Q: How does an antibody hold a protein surface where acidic and basic side chains lie close beside exposed hydrophobic ones? The target is a bacterial 2-iminobutanoate/2-iminopropanoate deaminase, and the binder is an Fv.

Target: MKEVIATPNAPQAIGPYSQARMFGDYLFTSGQIAIDPRTGEVVAGGIEAQSVQVMENLRQVLLAGGMSFDDVVKTTVFITNMDDFAAVNEVYGRYFTGKLPARSCVGVANLPKGVLVEIEVIAGSHSK

Starting binder: VH: EVQLVESGAEVKKPGSSVKVSCKASGYEFKNHVMHWVRQAPGQGLEWMGGIVIVRDRAYYAQKFQGRVTITADESTSTAYMELSSLRSEDTAVYYCARLDYPPWENEGVWGQGTTVTVSS VL: QSALTQPASVSGSLGQSVTISCTGTSSDVVKYKLVSWYQQHPGKAPNLMIYESFRASGVSNRFSGSKSGNTASLTISGLQAEDEADYYCSSEGRKFSYVFGGGTKLTVL

Co-folded model of the target and the binder:
């Protein structure tokens, strides 16, 4: 079953994309950046503050699909400066309580709105 | 103005069941987990379980597995916790709580608590 | 009983700072987990104070949270009478589960 996932608790889609899509038992998120969904603005602070906002945005999108970080099987991490990897990794690790997902981390030239980090995830249920 | 309003206090006999309700308002009920936490007199907080509303799927602490049933009615924005085979040690205040908001918002929204007294 | 251990009580005088500890008893219940702190006044429901190192909305900057190894800490500076309450740490687990510490009664002298 294909389904559009939307929640007011994560940054609204402002273009031709969904916050997430369901396909069968899998949920695919858009890349989340460090926007506070209440203000629509990039959060103040550096890489740690942005990483927390990204992970909390992902939490809300996952929850709207009825999932937690325990259901995540793949993450993709985009950063603009590989020197930030250790800091991103420290925040990221706080959210995974069991089996760790497969991960790619890549450096990119730029991210939307000049943010420092963007993360997308694929989550899946094993119940079917 | 997020609110969780629980049903009134209950006095029950051992061996019976209790069902506590929690009516939510001021937010999108289906987008959250409703948790149930109890507190015996003079004791700490104890997580009992929660329901993922959008999936209609409950998860339970091992201690309560088999005695607790957590349900929700999306049409009335109401969650329920039913505890069966009551014992005197089940005397406690029972809270519903929404714990999944980011901490820089209005996190930690709790019901007022429902006192359940189990006595013969 | 709880996988999170807190001291039963802590006291301090008005204007002092106090720290309340929360230590995991086994496995990685603090170091690799999201930890929160709740305040509970007598007869009332708990309120979220701290999520990791972040203060919940409306919480005074006198409250701060930190972690080192398998111990999380809540520090309250400039103690005020209204800080007298019970304080609980929590850790998030699998399948939306939560574990609470046993609680710490803070007495303001």
């Amino acid at each position: 079953m294909k389904e559009v996932i939307a929640t007011p608790n994560a940054p609204q889609a402002i273009g031709p994309y969904s916050q997430a899509r369901m396909f069968g038992d899998y949920l695919f998120t858009s890349g989340q950046i460090a926007i506070d969904p209440r203000t629509g603005e990039v959060v103040a602070g550096g890489i740690e503050a942005q990483s927390v906002q990204v992970m909390e945005n992902l939490r809300q999108v996952l929850l709207a699909g009825g999932m937690s970080f325990d259901d995540v099987v793949k993450t993709t991490v985009f950063i603009t400066n590989m020197d930030d990897f250790a800091a991103v990794n420290e925040v990221y690790g706080r959210y995974f309580t069991g089996k760790l997902p497969a991960r790619s981390c890549v450096g990119v030239a730029n991210l939307p709105k000049g943010v420092l980090v963007e993360i997308e995830v694929i989550a899946g249920s094993h119940s079917k | 103005e997020v609110q969780l309003v629980e049903s009134g206090a209950e006095v029950k006999k051992p061996g019976s069941s209790v069902k506590v309700s929690c009516k939510a308002s001021g937010y999108e009920f289906k987008n959250h987990v409703m948790h149930w936490v109890r507190q015996a007199p003079g004791q700490g907080l104890e997580w009992m379980g929660g329901i993922v509303i959008v999936r209609d799927r409950a998860y339970y602490a091992q201690k309560f597995q088999g005695r607790v049933t957590i349900t929700a009615d999306e049409s009335t924005s109401t969650a329920y916790m039913e505890l069966s085979s009551l014992r005197s040690e089940d005397t406690a205040v029972y809270y519903c709580a929404r714990l999944d908001y980011p901490p820089w918002e209005n996190e930690g929204v709790w019901g007022q608590g429902t006192t359940v007294t189990v006595s013969s | 009983q709880s996988a999170l251990t807190q001291p039963a009580s802590v006291s301090g005088s008005l204007g002092q700072s106090v720290t309340i500890s929360c230590t995991g008893t086994s496995s990685d219940v603090v170091k690799y987990k999201l930890v929160s702190w709740y305040q509970q006044h007598p007869g009332k429901a708990p309120n979220l104070m701290i999520y990791e190192s972040f203060r919940a909305s409306g919480v005074s900057n006198r409250f701060s949270g930190s972690k080192s190894g398998n111990t999380a800490s809540l520090t309250i500076s400039g103690l005020q009478a209204e800080d007298e309450a019970d304080y609980y740490c929590s850790s998030e687990g699998r399948k939306f589960s939560y574990v609470f510490g046993g609680g710490t009664k803070l007495t303001v002298l």

A: It has to cover the nonpolar parts while offering polar groups a substitute for the water they lose. All structures and outcomes here are computed, not measured, and may be mistaken. HC and LC mark the binder's heavy and light chains, each numbered sequentially. Every candidate is built on the template, meaning the best design so far.

Q: Is LC K95->G a predicted improvement over the starting template?

A: No, it's on par. This CDR-L3 lysine has a backbone hydrogen bond to target D70, whereas glycine only grazes target S68 and D70. Packing appears between HC R55 and target G65, and between LC F96 and target L63, which may offset the loss.

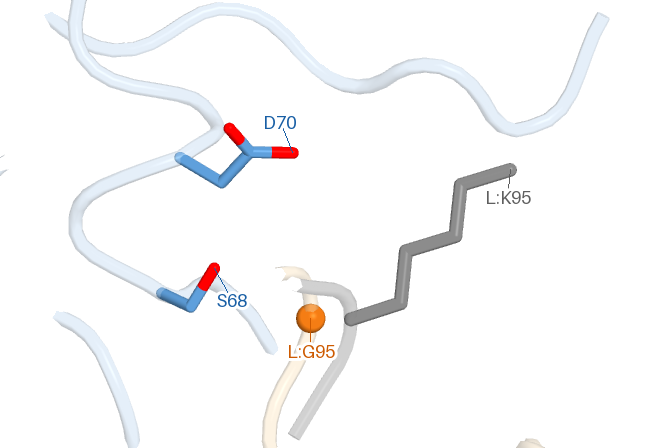
LC K95->G beside target S68 and D70, with the old side chain gray, the new one orange and target residues blue. Throughout, dashed lines are the polar contacts of just the one model drawn; the text follows the consensus of the predictions, so the two can differ.

Q: Would LC Y51->R strengthen the modelled grip?

A: No, it is predicted to weaken it. This framework tyrosine rests against target E56 and hydrogen-bonds to both E56 and R59. Arginine forms a salt bridge with the glutamate but brings positive charge close to target R59. A neutral hydroxyl seems better suited to serving two opposite charges.

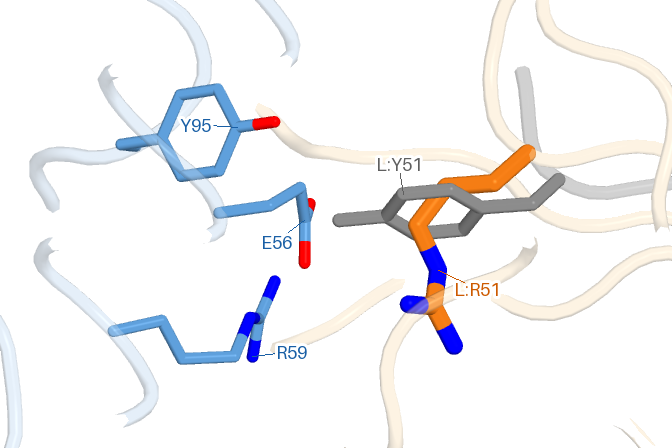
LC Y51->R with target E56, R59 and Y95.

Q: Does LC E92->Y strengthen computed binding?

A: No, predicted binding stays about the same. CDR-L3 gives up a salt bridge with target R59, and the tyrosine merely brushes target S68 and T97. HC Y101 gains a backbone hydrogen bond to that same arginine, possibly compensating.

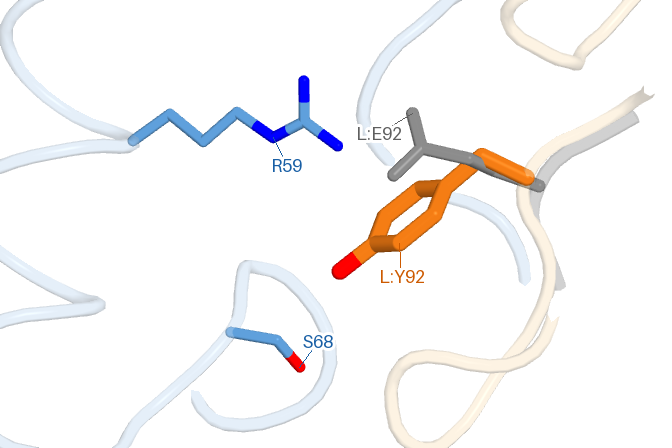
LC E92->Y with target R59 and S68.

Q: How does HC N31->S change expected affinity?

A: It probably leaves it unchanged. The CDR-H1 asparagine only skims target T7, P8, L63 and A64, and serine skims L63, so there appears to be little to lose by shortening it.

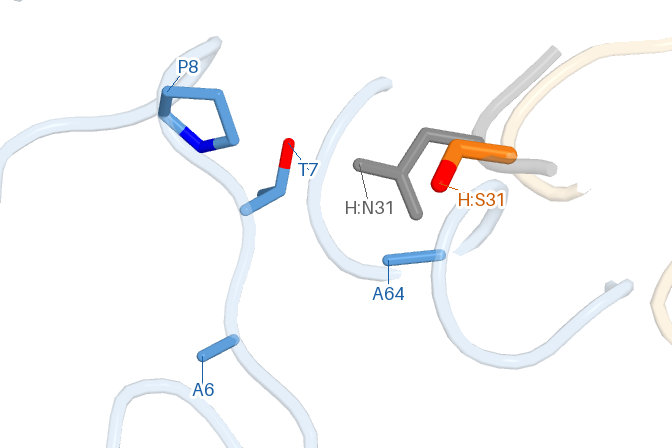
HC N31->S with target A6, T7, P8 and A64.

Q: Is LC G93->I predicted to make the binder stickier?

A: No, likely unchanged. This CDR-L3 glycine has marginal contact with target D70 and T97, and isoleucine scarcely reaches T97. Nearby, LC R94 stops packing against target D70, while LC K95 gains a salt bridge with target D71 and LC F96 meets target L63, apparently an even trade.

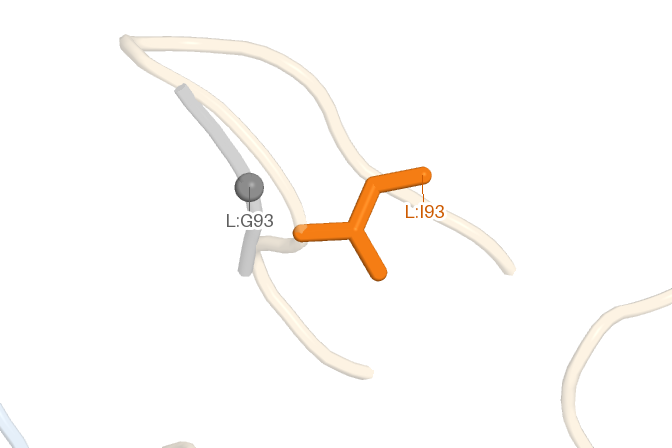
LC G93->I, with no target residue near enough to draw.

Q: Is LC F96->Y an improvement in predicted binding?

A: No, it comes out level. The CDR-L3 phenylalanine lies against target M67 and S68. Tyrosine keeps both, adds target L63 and hydrogen-bonds to the M67 backbone. However, HC V52 loses its packing with target G66, as does HC D100 with L63, perhaps cancelling the gain.

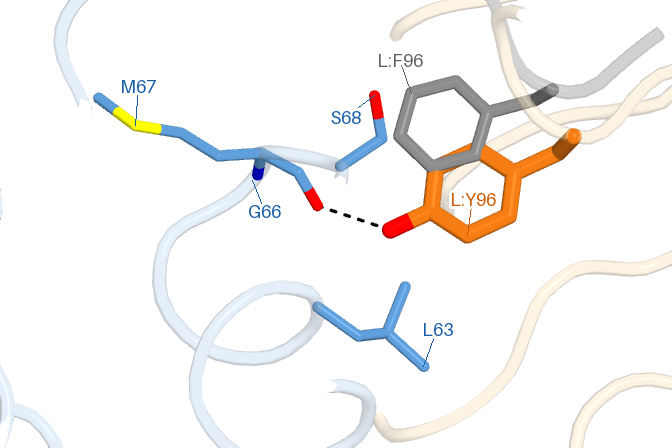
LC F96->Y with target L63, G66, M67 and S68.

Q: Would LC G93->N tighten the expected grip?

A: No, the predicted grip is far weaker. Glycine hardly touches the target, and the asparagine candidate has no reliable bound structure, so contacts can't explain this. Size alone is an unlikely cause, since isoleucine is tolerated.

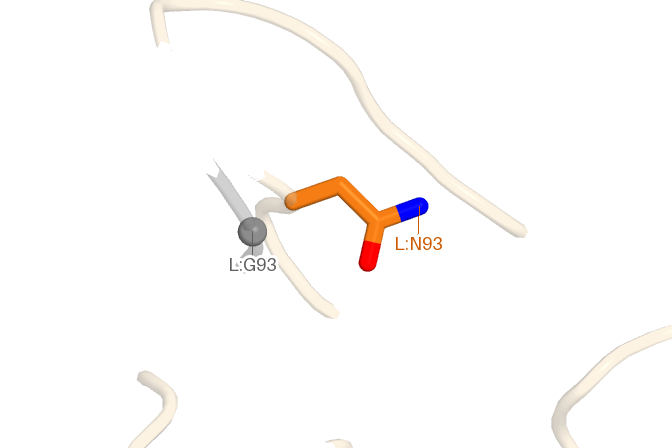
LC G93->N, with no target residue close enough to show.

Q: Does LC L34->F strengthen modelled binding?

A: No, the prediction stays about the same. Leucine in CDR-L1 sits against target R94 and Y95. Phenylalanine keeps only Y95, and the salt bridge from LC E52 to target R94 disappears. New packing of HC P102 with target Q60 and LC K31 with target T97 may balance this.

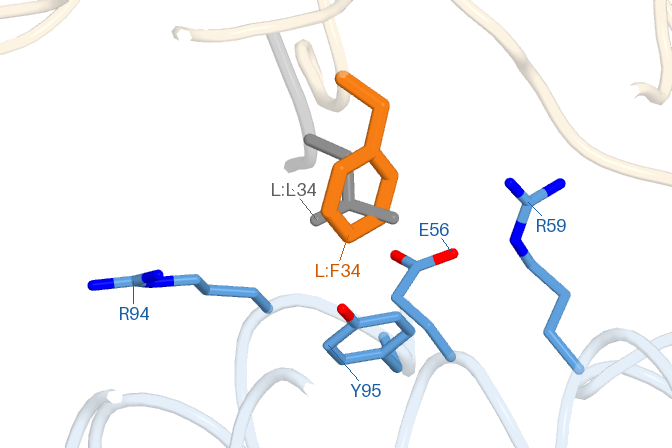
LC L34->F with target E56, R59, R94 and Y95.

Q: How does HC D100->E change predicted affinity?

A: It probably raises it, and this candidate becomes the template. The CDR-H3 aspartate has a backbone hydrogen bond to target Q60 and touches L63. Glutamate, one methylene longer, lies against target R59 instead. HC P102 now meets target Q60, and LC F96 spreads onto target L63 and G66. The extra reach may seat the loops better, although the LC E52 salt bridge and the packing of HC E105 with target R38 are lost.

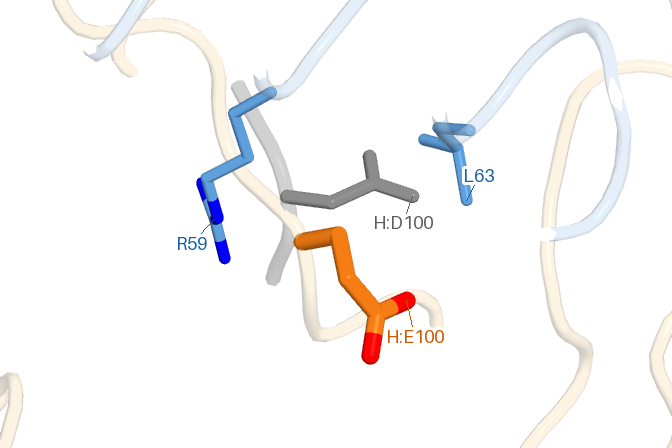
HC D100->E with target R59 and L63.

Q: Is HC W104->Y expected to make the binder stickier?

A: No, it is predicted to be much less sticky. The CDR-H3 tryptophan spans target P37, R38, Q53, E56, N57 and Q60. Tyrosine retains P37 and R38, including the backbone hydrogen bond to R38, and adds target N9, but leaves the helical residues. Its smaller ring is presumably a poor substitute for the broad indole.

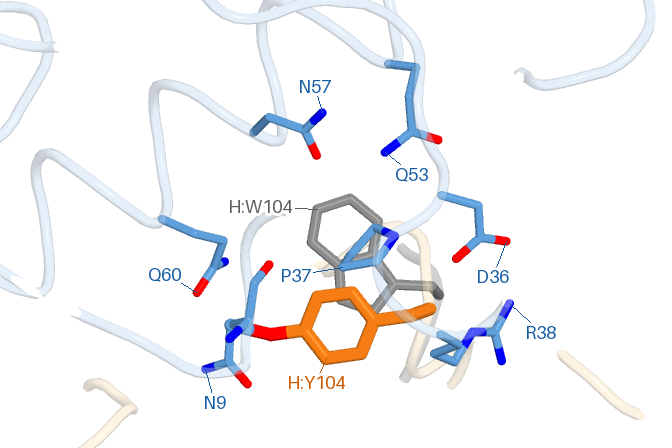
HC W104->Y with target N9, D36, P37, R38, Q53, N57 and Q60.

Q: Is LC F96->H a computed improvement over the template?

A: No, it's a large step backward. Phenylalanine covers target L63, G66, M67 and S68, while the histidine candidate cannot be placed with confidence. Since tyrosine is tolerated, this patch may need a larger, more hydrophobic ring than imidazole.

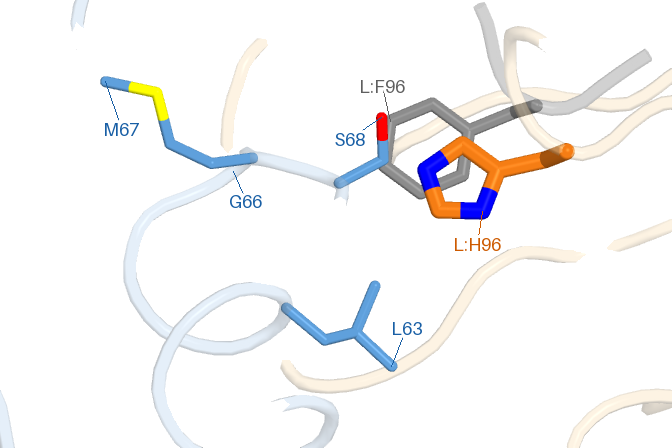
LC F96->H with target L63, G66, M67 and S68.

Q: Would HC V54->T, HC R57->K and LC F96->R together strengthen the modelled grip?

A: No, they are predicted to weaken it greatly, and the bound arrangement is uncertain. In the template's CDR-H2, V54 only grazes target A64, G65 and G66, and HC R57 grazes target S125. Losing the LC F96 ring is a plausible cause, given the histidine result, but this candidate cannot separate the replacements.

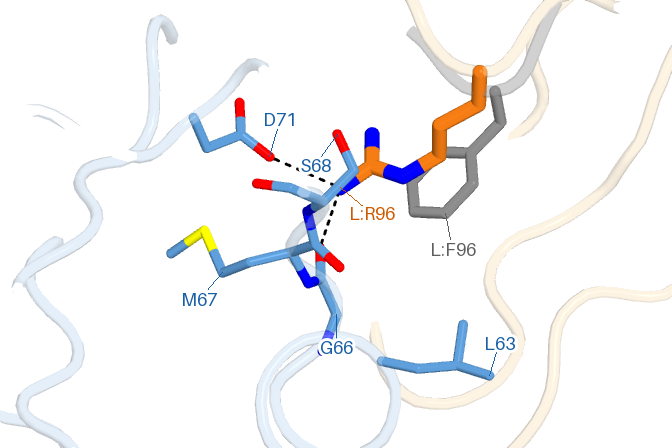
LC F96->R with target L63, G66, M67, S68 and D71.

Q: Does HC P102->L strengthen predicted binding?

A: Yes, it does, and the replacement joins the template. Proline in CDR-H3 contacts target Q60; leucine keeps that and extends to target N9. HC R55 gains a salt bridge with target E3, and LC E52 regains its bridge with target R94, though HC W104 leaves target Q53 and E56. Either the longer nonpolar side chain or a freer backbone could be responsible.

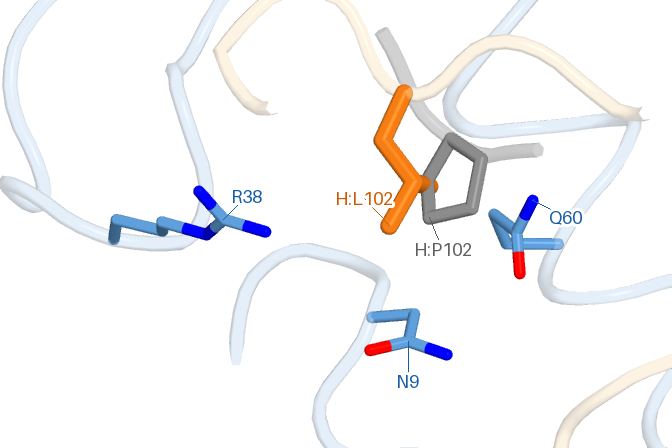
HC P102->L with target N9, R38 and Q60.

Q: How does LC E52->K change computed affinity?

A: It probably lowers it sharply. The CDR-L2 glutamate pairs with target R94, whereas lysine loses that salt bridge and sits near the positive target R59. LC Y51 also loses its hold on target E56. Reversing the charge near these arginines seems to unsettle neighbouring contacts too.

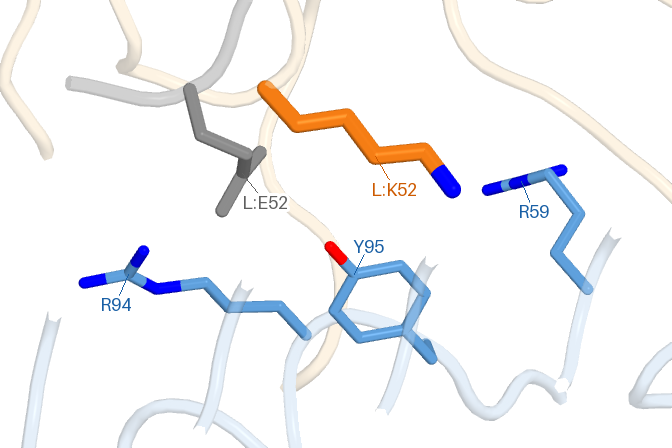
LC E52->K with target R59, R94 and Y95, the old binder overlaid on the new pose.

Q: Are HC V54->I, HC E105->D and LC F54->Y together predicted to make the binder stickier?

A: Yes, likely stickier, and all three enter the template. HC V54 only brushes target L63, A64 and G66, while isoleucine settles against A64. HC position 105, in CDR-H3, has no lasting target contact with either acid, and either ring at LC position 54, in CDR-L2, lies against target V52. Elsewhere HC V52 gains target L63, and HC L102 loses target N9. Fuller hydrophobic packing may help, but no single replacement can take the credit.

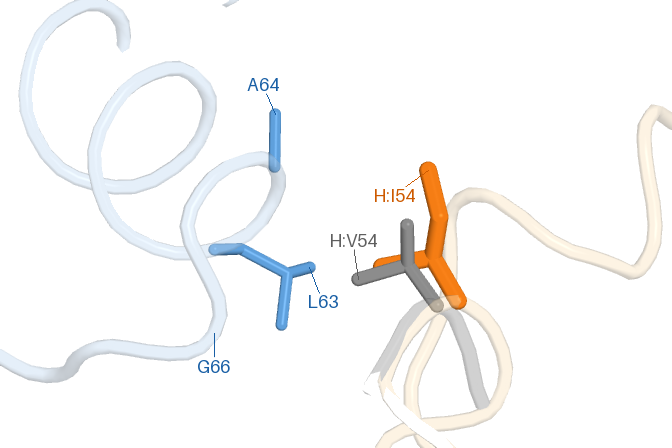
HC V54->I with target L63, A64 and G66.

Q: Is LC R94->G a predicted improvement?

A: No, it's a long step backward. This CDR-L3 arginine both packs against target D70 and forms a salt bridge with it. Glycine scarcely reaches target D70 or T97 and may also loosen the loop. Added packing by HC W104 and HC D105 evidently doesn't make up for it.

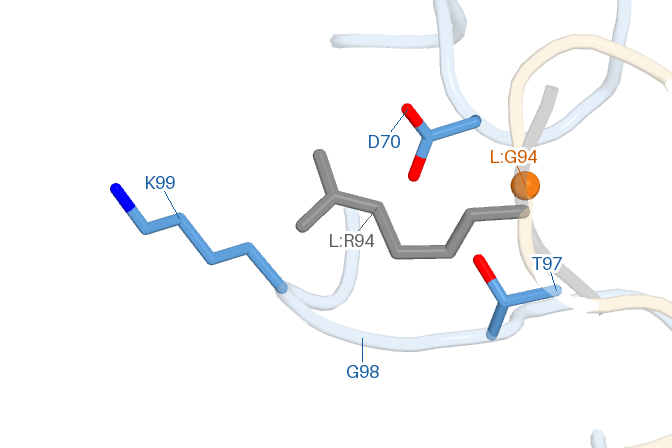
LC R94->G with target D70, T97, G98 and K99.

Q: Would HC Y59->R strengthen the expected grip?

A: No, the computed grip is much weaker. The CDR-H2 tyrosine only skims target G66, and arginine makes no stable contact. HC V52 loses its packing with target L63, but other contacts appear, so the size of the drop is unexplained.

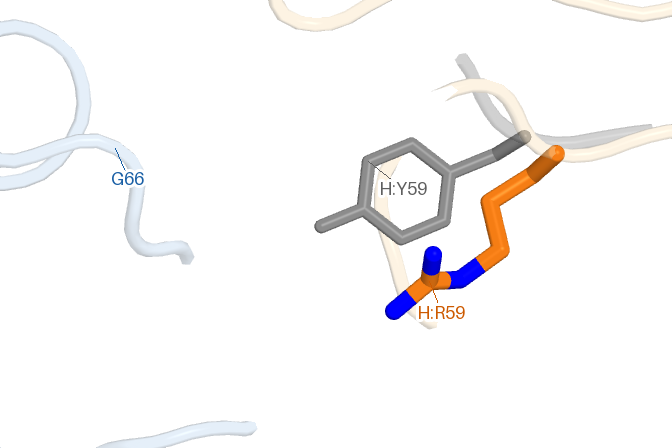
HC Y59->R with target G66.

Q: Which design is best overall?

A: The template carrying HC V54->I, HC D100->E, HC P102->L, HC E105->D and LC F54->Y. It is predicted to bind far better than the start, with a confidently modelled interface.

Its sequence: VH: EVQLVESGAEVKKPGSSVKVSCKASGYEFKNHVMHWVRQAPGQGLEWMGGIVIIRDRAYYAQKFQGRVTITADESTSTAYMELSSLRSEDTAVYYCARLEYLPWDNEGVWGQGTTVTVSS VL: QSALTQPASVSGSLGQSVTISCTGTSSDVVKYKLVSWYQQHPGKAPNLMIYESYRASGVSNRFSGSKSGNTASLTISGLQAEDEADYYCSSEGRKFSYVFGGGTKLTVL

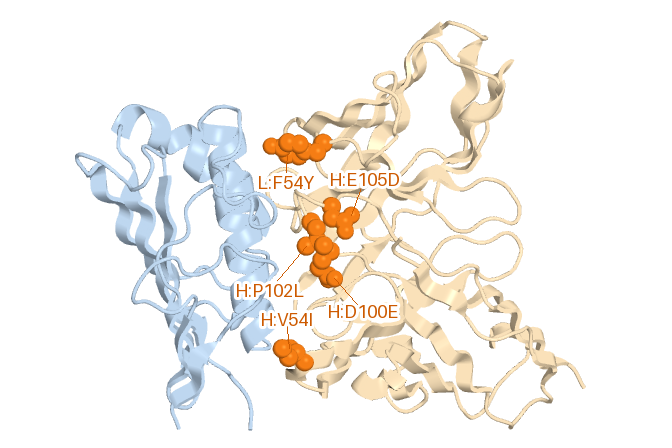
The whole final complex, with the target pale blue, the binder pale orange and side chains that differ from the start as orange spheres.

Q: What does this target want from a binder?

A: The predictions favor hydrophobic cover over the target stretch from L63 to S68, supplied by phenylalanine or tyrosine at LC 96 alongside HC V52 and I54. In CDR-H3 they favor glutamate at HC 100 against target R59, leucine at HC 102 against target Q60, and tryptophan at HC 104 over target P37 and R38.

They also favor matched polar partners: LC Y51 between target E56 and R59, an acid at LC 52 for target R94, and arginine at LC 94 for target D70. Not every salt bridge is essential, as the tolerated loss at LC E92 suggests.

They disfavor positive charge at LC 51 or 52, a smaller ring at HC 104, histidine at LC 96 and glycine at LC 94. Asparagine at LC 93 and arginine at HC 59 also fare badly, so a position with little target contact is not necessarily free to change.